Engineer: Which surface of the target does the binder cover?

Analyst: A mostly helical face of TtuA, an HTH-type transcriptional regulator from Rhizobium tubonense, along with nearby loops. All structures and binding outcomes here are computed predictions, not measurements.

Engineer: The target sequence is: MDLFTSMRYFIRVYDTNSFSAAAKSLKVGQSAISKTIAQLERELSAPLFLRSTRQLTPTESGRVFYEHAVKVVEDAEAALSAVGSKSQNFRNSVATATRLSECEFIPMSRWFDVR

The starting nanobody, numbered sequentially rather than by an antibody scheme, is: QVQLQESGGGLVQPGGSLRLSCAASGLTIDDKAMSWYRQAPGKERELVATTFGTKGPTQYADSVKGRFTISRDNAKNTVSLQMNSLKPEDTAVYYCNLRDYEGDYMYHYWGQGTQVTVSS

Computed backbone of the complex, before any changes:
């Protein structure tokens, strides 16, 4: 599993706060997501979620990594769009979808206190 | 056709309270990360609070911890921000934000914003 896919899976679990909801959203097996997150935790030498509760709770490392992972994925997707189709926008949403290049506008690290 | 509509902004004296509401349409907010951001004149837009998934945790900027409470009502497809003990520094346009996905693409959806002014 590459790091980019691992970050996407991690973000989805974080946003949904559920392995099963993330699996449904990504259309992959829940075991594949669990293995990917476990591998990511081994590579980071830190747990990203607490396993011992009924409620999925991010660790402090998980919160910090989430902040960076969102920026990385958004920037990577912006790079792909800039080169790929030359068409920047396939969505016509009144709520003004934010493209990857616009997401850098709101860096999450500015408000999280990592003390 | 995803739309976010904020309401509840206004003028309030220091120490007062307001409750912002954000109604989403075009999708359900279940299992979505929903956030409030704010932008004061001449400043960058900053994250204020986030609620993760239906039962997930909430997270707050340090400047609002203990004063603001984010909550969601999935049945009404709304997210709210209860703002207590308001300070002049809280004056800003407040934006509702939803992160969602289409295929591999990650999207932010934004409302139009609601003005909050804290002044005597």
């Amino acid at each position: 599993m590459d790091l980019f896919t691992s970050m996407r899976y991690f973000i989805r679990v974080y946003d949904t706060n559920s392995f099963s909801a993330a699996a449904k959203s990504l259309k992959v097996g829940q075991s594949a997501i669990s293995k990917t997150i476990a591998q990511l935790e081994r590579e980071l030498s830190a747990p990203l979620f607490l396993r011992s509760t009924r409620q999925l709770t991010p660790t402090e490392s998980g919160r910090v990594f989430y902040e960076h992972a969102v920026k990385v994925v958004e920037d990577a997707e912006a790079a792909l769009s800039a080169v790929g189709s030359k068409s920047q926008n396939f969505r016509n949403s009144v709520a003004t979808a934010t493209r990857l290049s616009e997401c850098e506008f709101i860096p999450m690290s500015r408000w999280f206190d990592v003390r | 056709q995803v739309q976010l509509q904020e309401s509840g902004g206004g003028l309030v004296q220091p120490g007062g309270s307001l409750r912002l509401s954000c109604a989403a349409s075009g999708l359900t907010i279940d299992d979505k990360a929903m956030s409030w951001y704010r932008q004061a004149p001449g400043k960058e837009r900053e994250l204020v609070a986030t609620t993760f998934g239906t039962k997930g945790p909430t997270q707050y900027a340090d400047s609002v911890k203990g004063r603001f409470t984010i909550s969601r009502d999935n049945a009404k497809n709304t997210v709210s921000l209860q703002m207590n003990s308001l300070k002049p520094e809280d004056t800003a346009v407040y934006y509702c934000n939803l992160r969602d996905y289409e295929g591999d693409y990650m999207y932010h959806y934004w409302g139009q914003g609601t003005q909050v002014t804290v002044s005597s």

Each variant is compared with the template, the best design so far. What do D31Y in CDR1 and Y107V in CDR3 do?

Analyst: They are predicted to weaken binding greatly. Binder D31 rests against target T16 and A21, and Y107 against target R91. The variant has no reliable pose, so neither swap can be singled out.

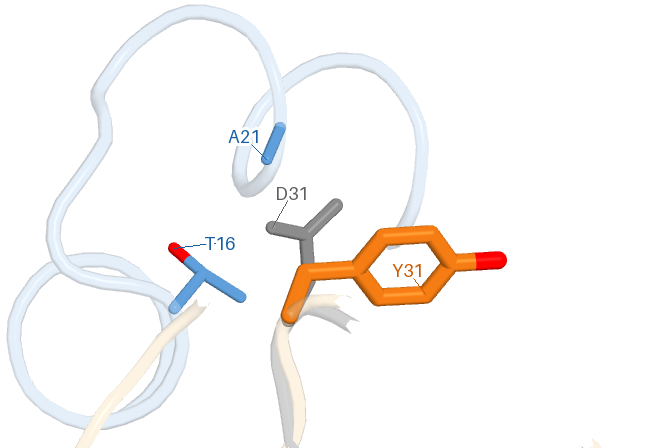
D31Y near target T16 and A21, with the old side chain gray, the new one orange and target residues blue. Each close-up shows one of several predicted models, with close polar atoms joined by dashes; only those that persist from model to model count as bonds in the text.

Engineer: How about G53P in CDR2 with Y101V in CDR3?

Analyst: That scores far below the template, with no dependable placement. Binder G53 hydrogen-bonds backbone to backbone with target D15, while Y101 bonds to D15 and leans on target R12. Proline lacks a backbone NH and valine a hydroxyl, so both bonds may be lost.

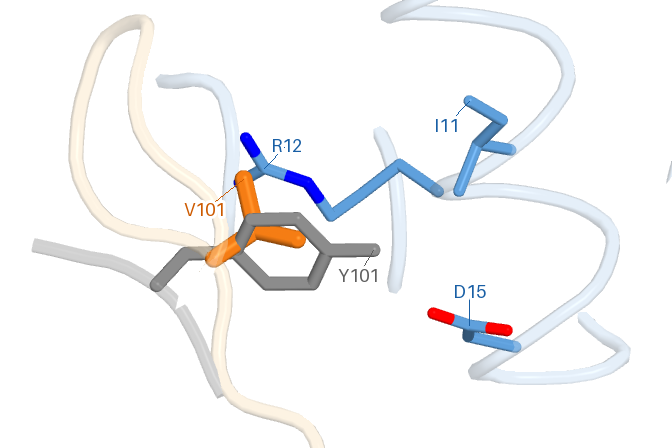
Y101V beside target I11, R12 and D15.

Engineer: And D31Y with K55N in CDR2?

Analyst: This pair comes out ahead in the prediction and becomes the template. In a shifted pose, Y31 covers target S18 as well as T16 and A21, while N55 only grazes target Q55, where lysine had a backbone hydrogen bond. The broader ring may help, though the credit cannot be divided.

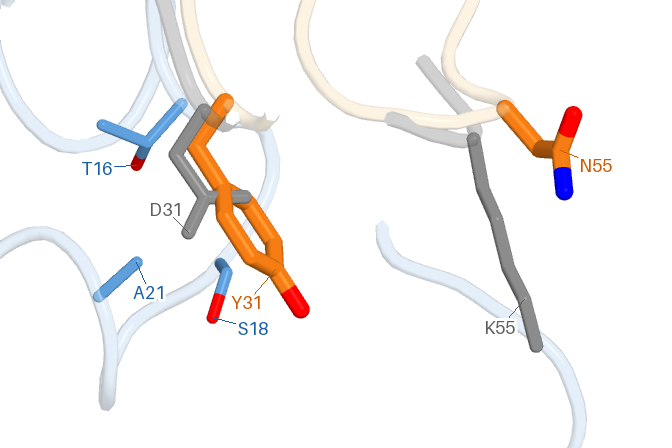
The D31Y and K55N variant, with target T16, S18 and A21.

Engineer: What about A33T in CDR1 and F52L in CDR2?

Analyst: They underperform badly in silico, and the pose is uncertain. Binder A33 sits against target D15, and F52 against target Y14, D15 and Y66. Threonine may crowd its spot, or leucine may fit the tyrosines less well than a flat ring.

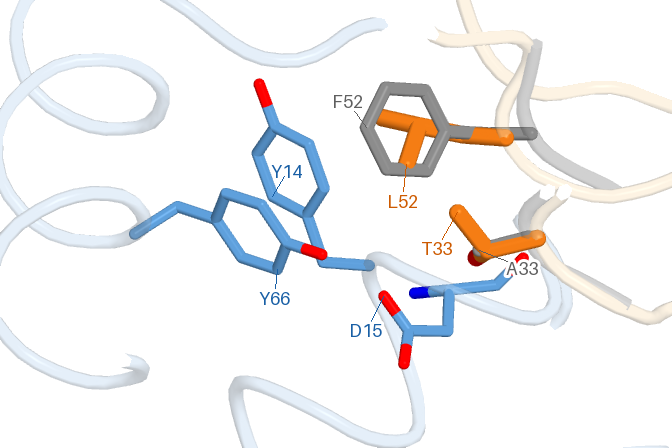
F52L and A33T near target Y14, D15 and Y66.

Engineer: Y31H together with R99V in CDR3?

Analyst: Predicted binding is much weaker, with no settled pose. Binder R99 forms a salt bridge with target D15, hydrogen-bonds to Y66 and lies against V70. Valine has neither its charge nor its reach, though the smaller ring at binder position 31 may also matter.

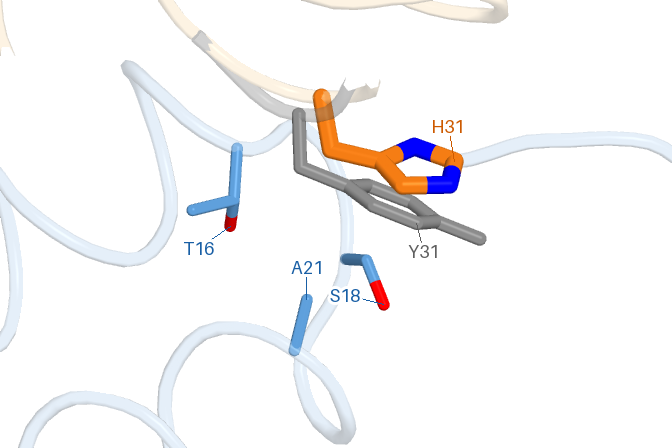
Y31H beside target T16, S18 and A21.

Engineer: What if the pair is Y31F and R99E?

Analyst: It also falls far behind in the prediction, without a credible pose. Phenylalanine drops only a hydroxyl, whereas glutamate would put a negative charge near target D15, making repulsion the likelier explanation.

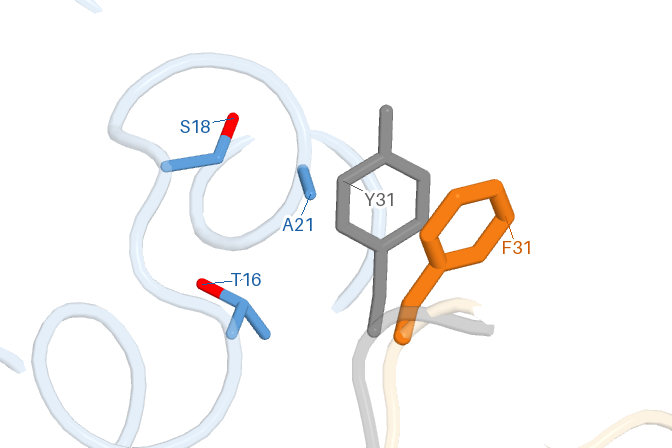
Y31F beside target T16, S18 and A21.

Engineer: How does F52H fare with G103R in CDR3?

Analyst: It scores far below the template and cannot be placed reliably. Histidine is more polar than the phenylalanine lying against the target tyrosines. Binder G103 makes a backbone hydrogen bond to target R12, where another arginine could bring crowding and like charge.

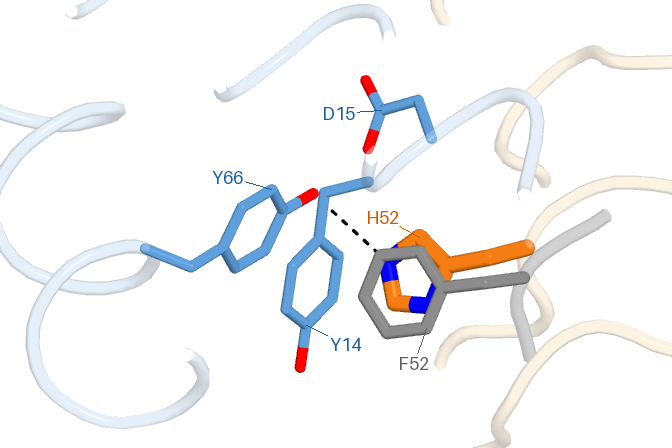
F52H with target Y14, D15 and Y66.

Engineer: And F52G with N55R?

Analyst: These swaps are predicted to weaken binding sharply, leaving the pose unresolved. Binder N55 hardly meets the target, so I suspect glycine more: it removes the whole ring from target Y14, D15 and Y66.

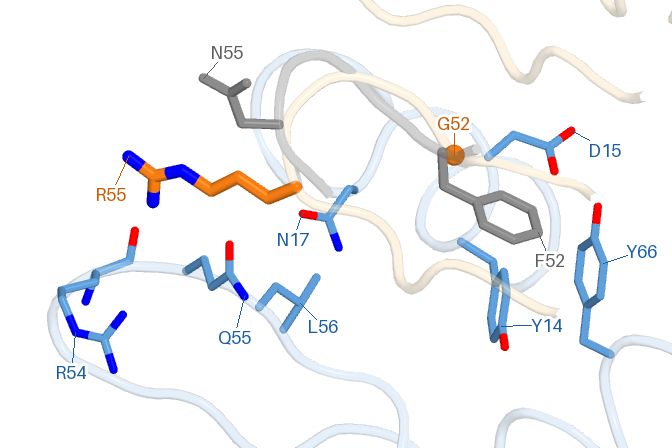
F52G and N55R near target Y14, D15, N17, Q55 and Y66.

Engineer: What happens with F52L and M106I in CDR3?

Analyst: The variant underperforms heavily in silico, with no trustworthy pose. Besides losing the ring, it replaces a flexible methionine lying on target V73 and E74 with a branched side chain that may fit that helix poorly.

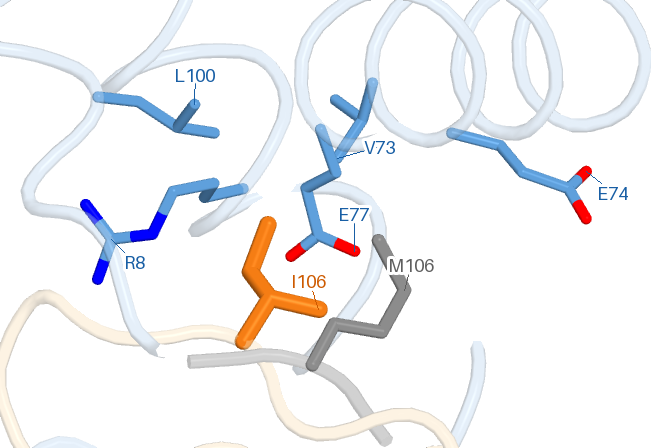
M106I near target V73, E74 and E77.

Engineer: R99G and Y105F, both in CDR3?

Analyst: They come out far behind in the prediction, and no firm pose emerges. Binder Y105 has no steady contact in this template, so losing arginine's links to target D15, Y66 and V70 seems the larger cost.

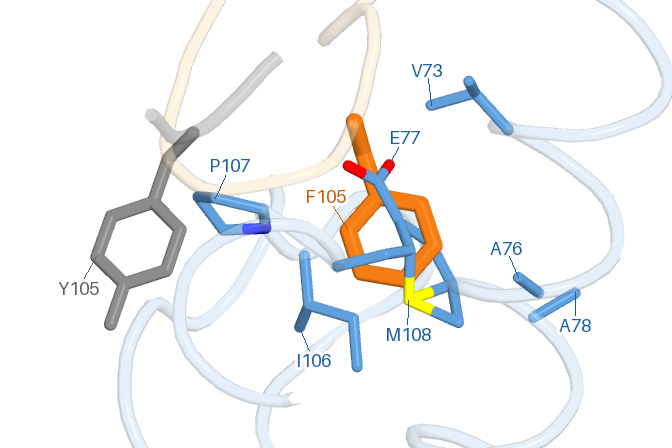
Y105F near target V73, A76 and E77.

Engineer: What about Y31L with Y105M?

Analyst: It scores about level with the template, which stays. The pose shifts, and L31 keeps target A21 but loses T16 and S18. Meanwhile M105 reaches target E77 and M108, and binder N55 gains a backbone hydrogen bond to target N17. Gains and losses may cancel.

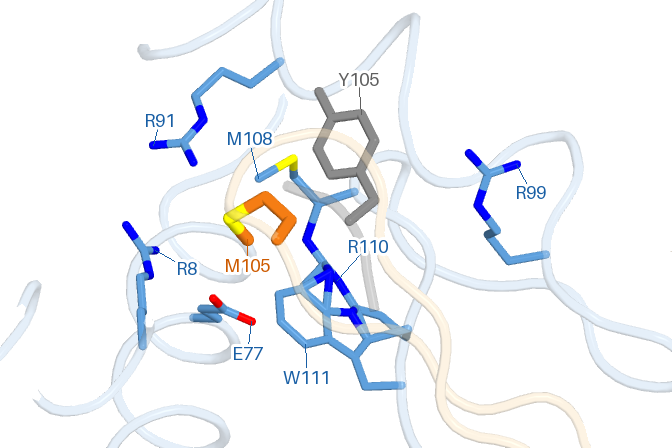
Y105M with target residues including E77 and M108.

Engineer: And R99L with Y109Q in CDR3?

Analyst: That pair is predicted to weaken binding greatly. The binder sits differently, with L99 against target E77 and L80 instead of D15, Y66 and V70. Q109 loses tyrosine's contact with target N92. The new hydrophobic contact apparently cannot replace the arginine's polar bonds.

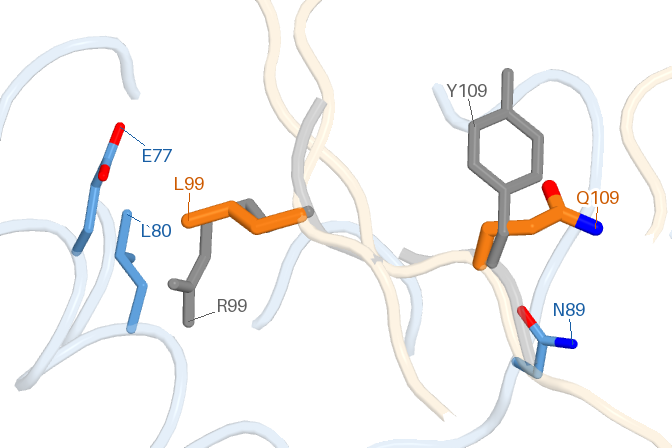
R99L and Y109Q with target E77, L80 and N89.

Engineer: How about G56H in CDR2 with Y105F?

Analyst: It scores far below the template. Glycine only brushes target N17, whereas H56 bonds to the backbone of target Y14 and contacts N17 and P58. F105 skims target R8 and R12. The pose shifts, binder E44 and R45 gain salt bridges to target K71 and E74, and Y31 leaves its patch entirely. Added contacts need not make a better design.

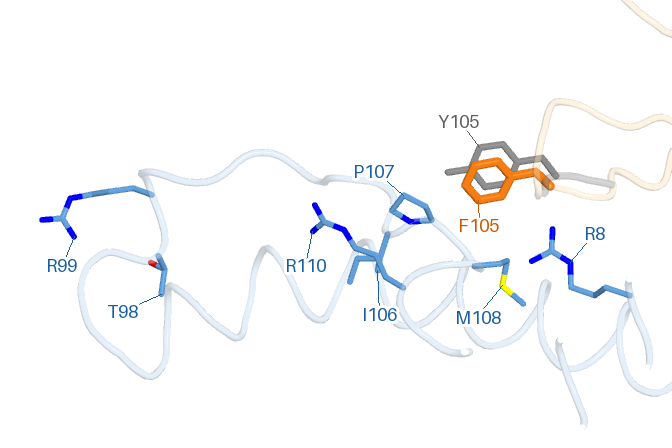
Y105F with target R8, P107 and M108.

Engineer: What do Y31D and F52L do together?

Analyst: They underperform by a wide margin in silico, with no clear pose. The starting design docks with aspartate at binder position 31, so suspicion falls mainly on losing the F52 ring from the target tyrosines.

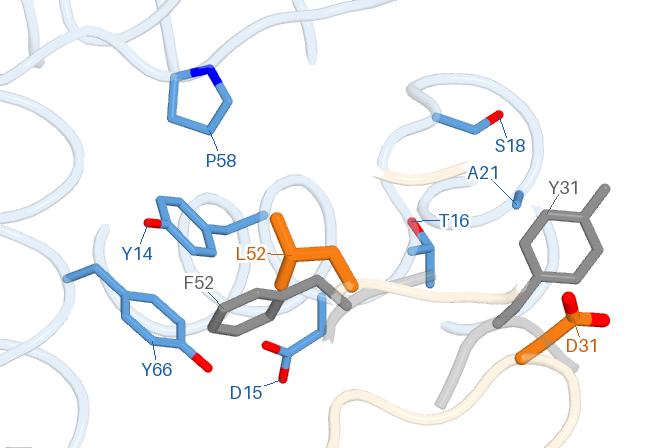
F52L and Y31D with target Y14, D15, T16, A21 and Y66.

Engineer: And E102D with Y107V, both in CDR3?

Analyst: This variant outperforms the template in silico and replaces it. Neither position holds a steady target contact before or after, but the pose shifts and binder M106 gains target V70. Any benefit looks indirect, perhaps through loop shape. D31Y and Y107V, which fare poorly as a pair on the starting design, now coexist, so context matters.

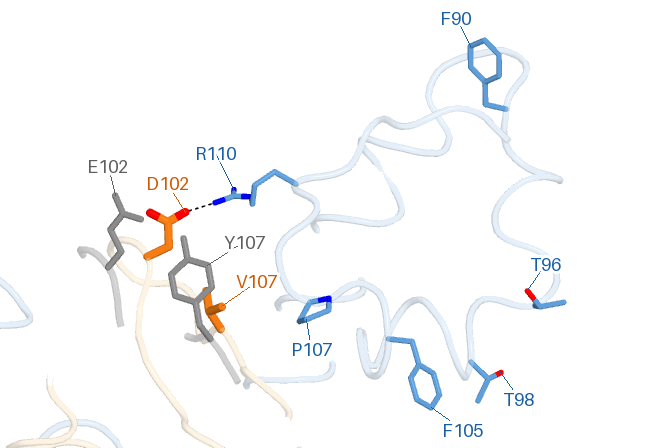
Y107V and E102D with target F90, F105 and P107.

Engineer: What about Y31F with D102L?

Analyst: Predicted binding drops steeply, and the pose is undetermined. Phenylalanine could plausibly still cover target T16 and A21, and binder D102 has no steady partner, so the contacts do not explain this.

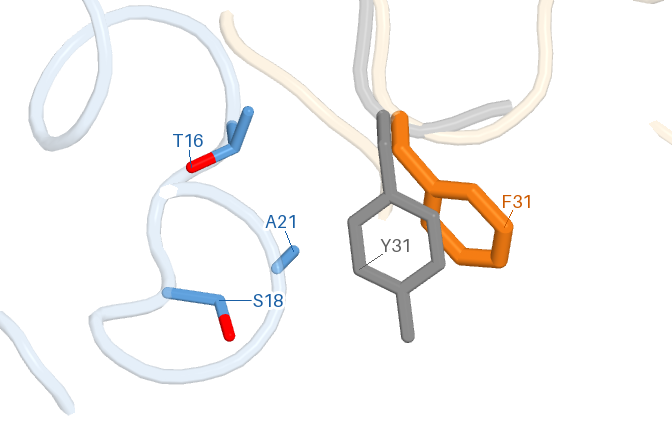
Y31F near target T16, S18 and A21.

Engineer: Y105H with Y109P?

Analyst: It comes out behind in the prediction, though less drastically. Binder Y105 now lies on target E77 and L80, and histidine keeps only E77. Position 109 has no steady contact either way. As the pose shifts, binder G103 loses its bond to target R12 and M106 loses target V70, perhaps because proline reshapes the loop.

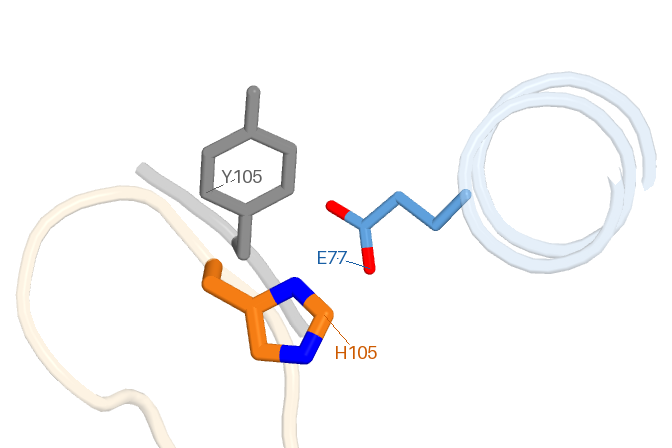
Y105H beside target E77.

Engineer: How do R99G and G103L fare?

Analyst: They score far below the template, with no convincing pose. Glycine removes the salt bridge to target D15 and the contacts with Y66 and V70, while leucine may disturb the backbone bond to target R12.

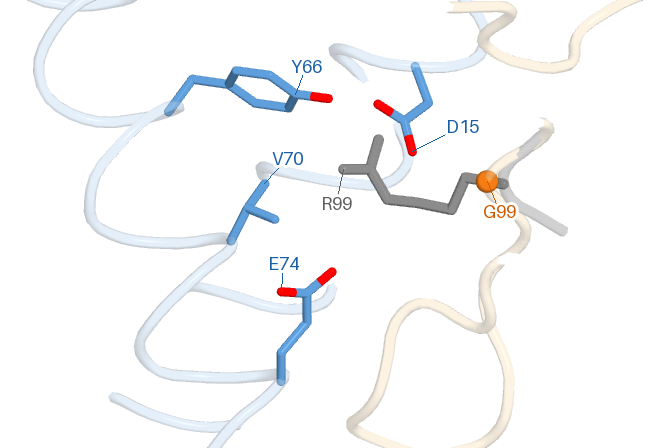
R99G near target D15, Y66 and V70.

Engineer: And Y31S with Y101D?

Analyst: They are predicted to weaken binding greatly. In a different pose, S31 meets target D15 instead of T16 and A21. D101 forms a salt bridge with target R8, makes a backbone bond to R12 and touches L26, but tyrosine's bond to D15 is gone. The new charge pair apparently does not compensate.

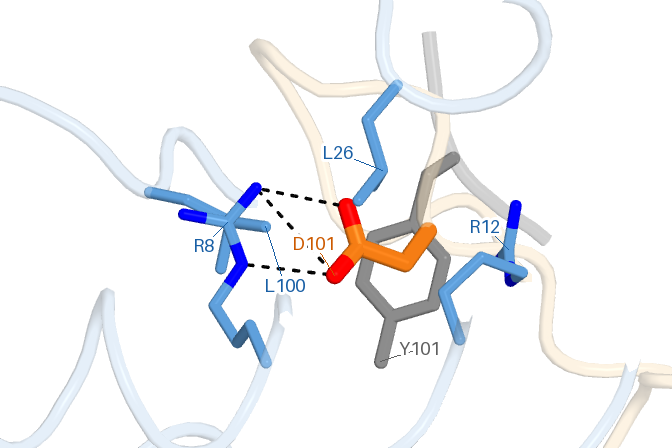
Y101D with target R8, R12 and L26.

Engineer: Which design is best overall?

Analyst: The one carrying D31Y, K55N, E102D and Y107V. It scores far above the start, with a confidently predicted interface: QVQLQESGGGLVQPGGSLRLSCAASGLTIDYKAMSWYRQAPGKERELVATTFGTNGPTQYADSVKGRFTISRDNAKNTVSLQMNSLKPEDTAVYYCNLRDYDGDYMVHYWGQGTQVTVSS

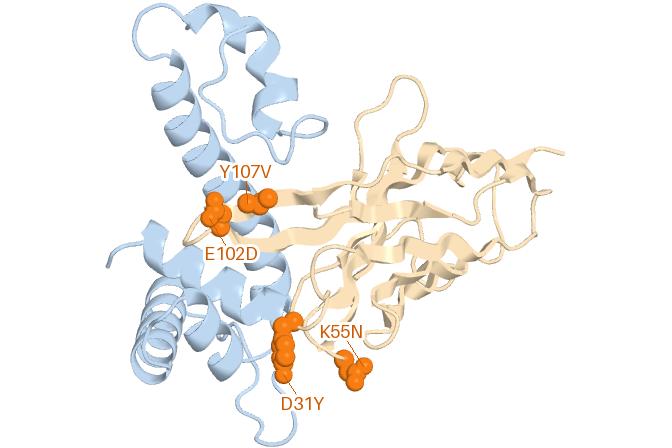
The final complex, target pale blue and binder pale orange, with side chains that differ from the start as orange spheres.

Engineer: So what does this target want from a binder?

Analyst: The predictions favor an interface centered on target D15, met by binder R99's positive charge, Y101's hydrogen bond, G53's backbone and a small A33. They favor phenylalanine at binder 52 against target Y14 and Y66, with Q59 also bonding to Y14.

Along CDR3, the favored design keeps G103 at target R12, an acidic D104 at target R8, and H108 bonded to target E74. Binder Y105 covers target E77 and L80, and flexible M106 spreads over target I11, V70, V73 and E74. Tyrosine at binder 31 suits target T16 and A21, although leucine appears tolerable alongside Y105M.

Since the swaps come in pairs, individual blame remains an inference. Still, the predictions argue against replacing binder F52, R99 or Y101, adding bulk at G53, G56 or G103, and trading the arrangement around target D15 for new contacts elsewhere.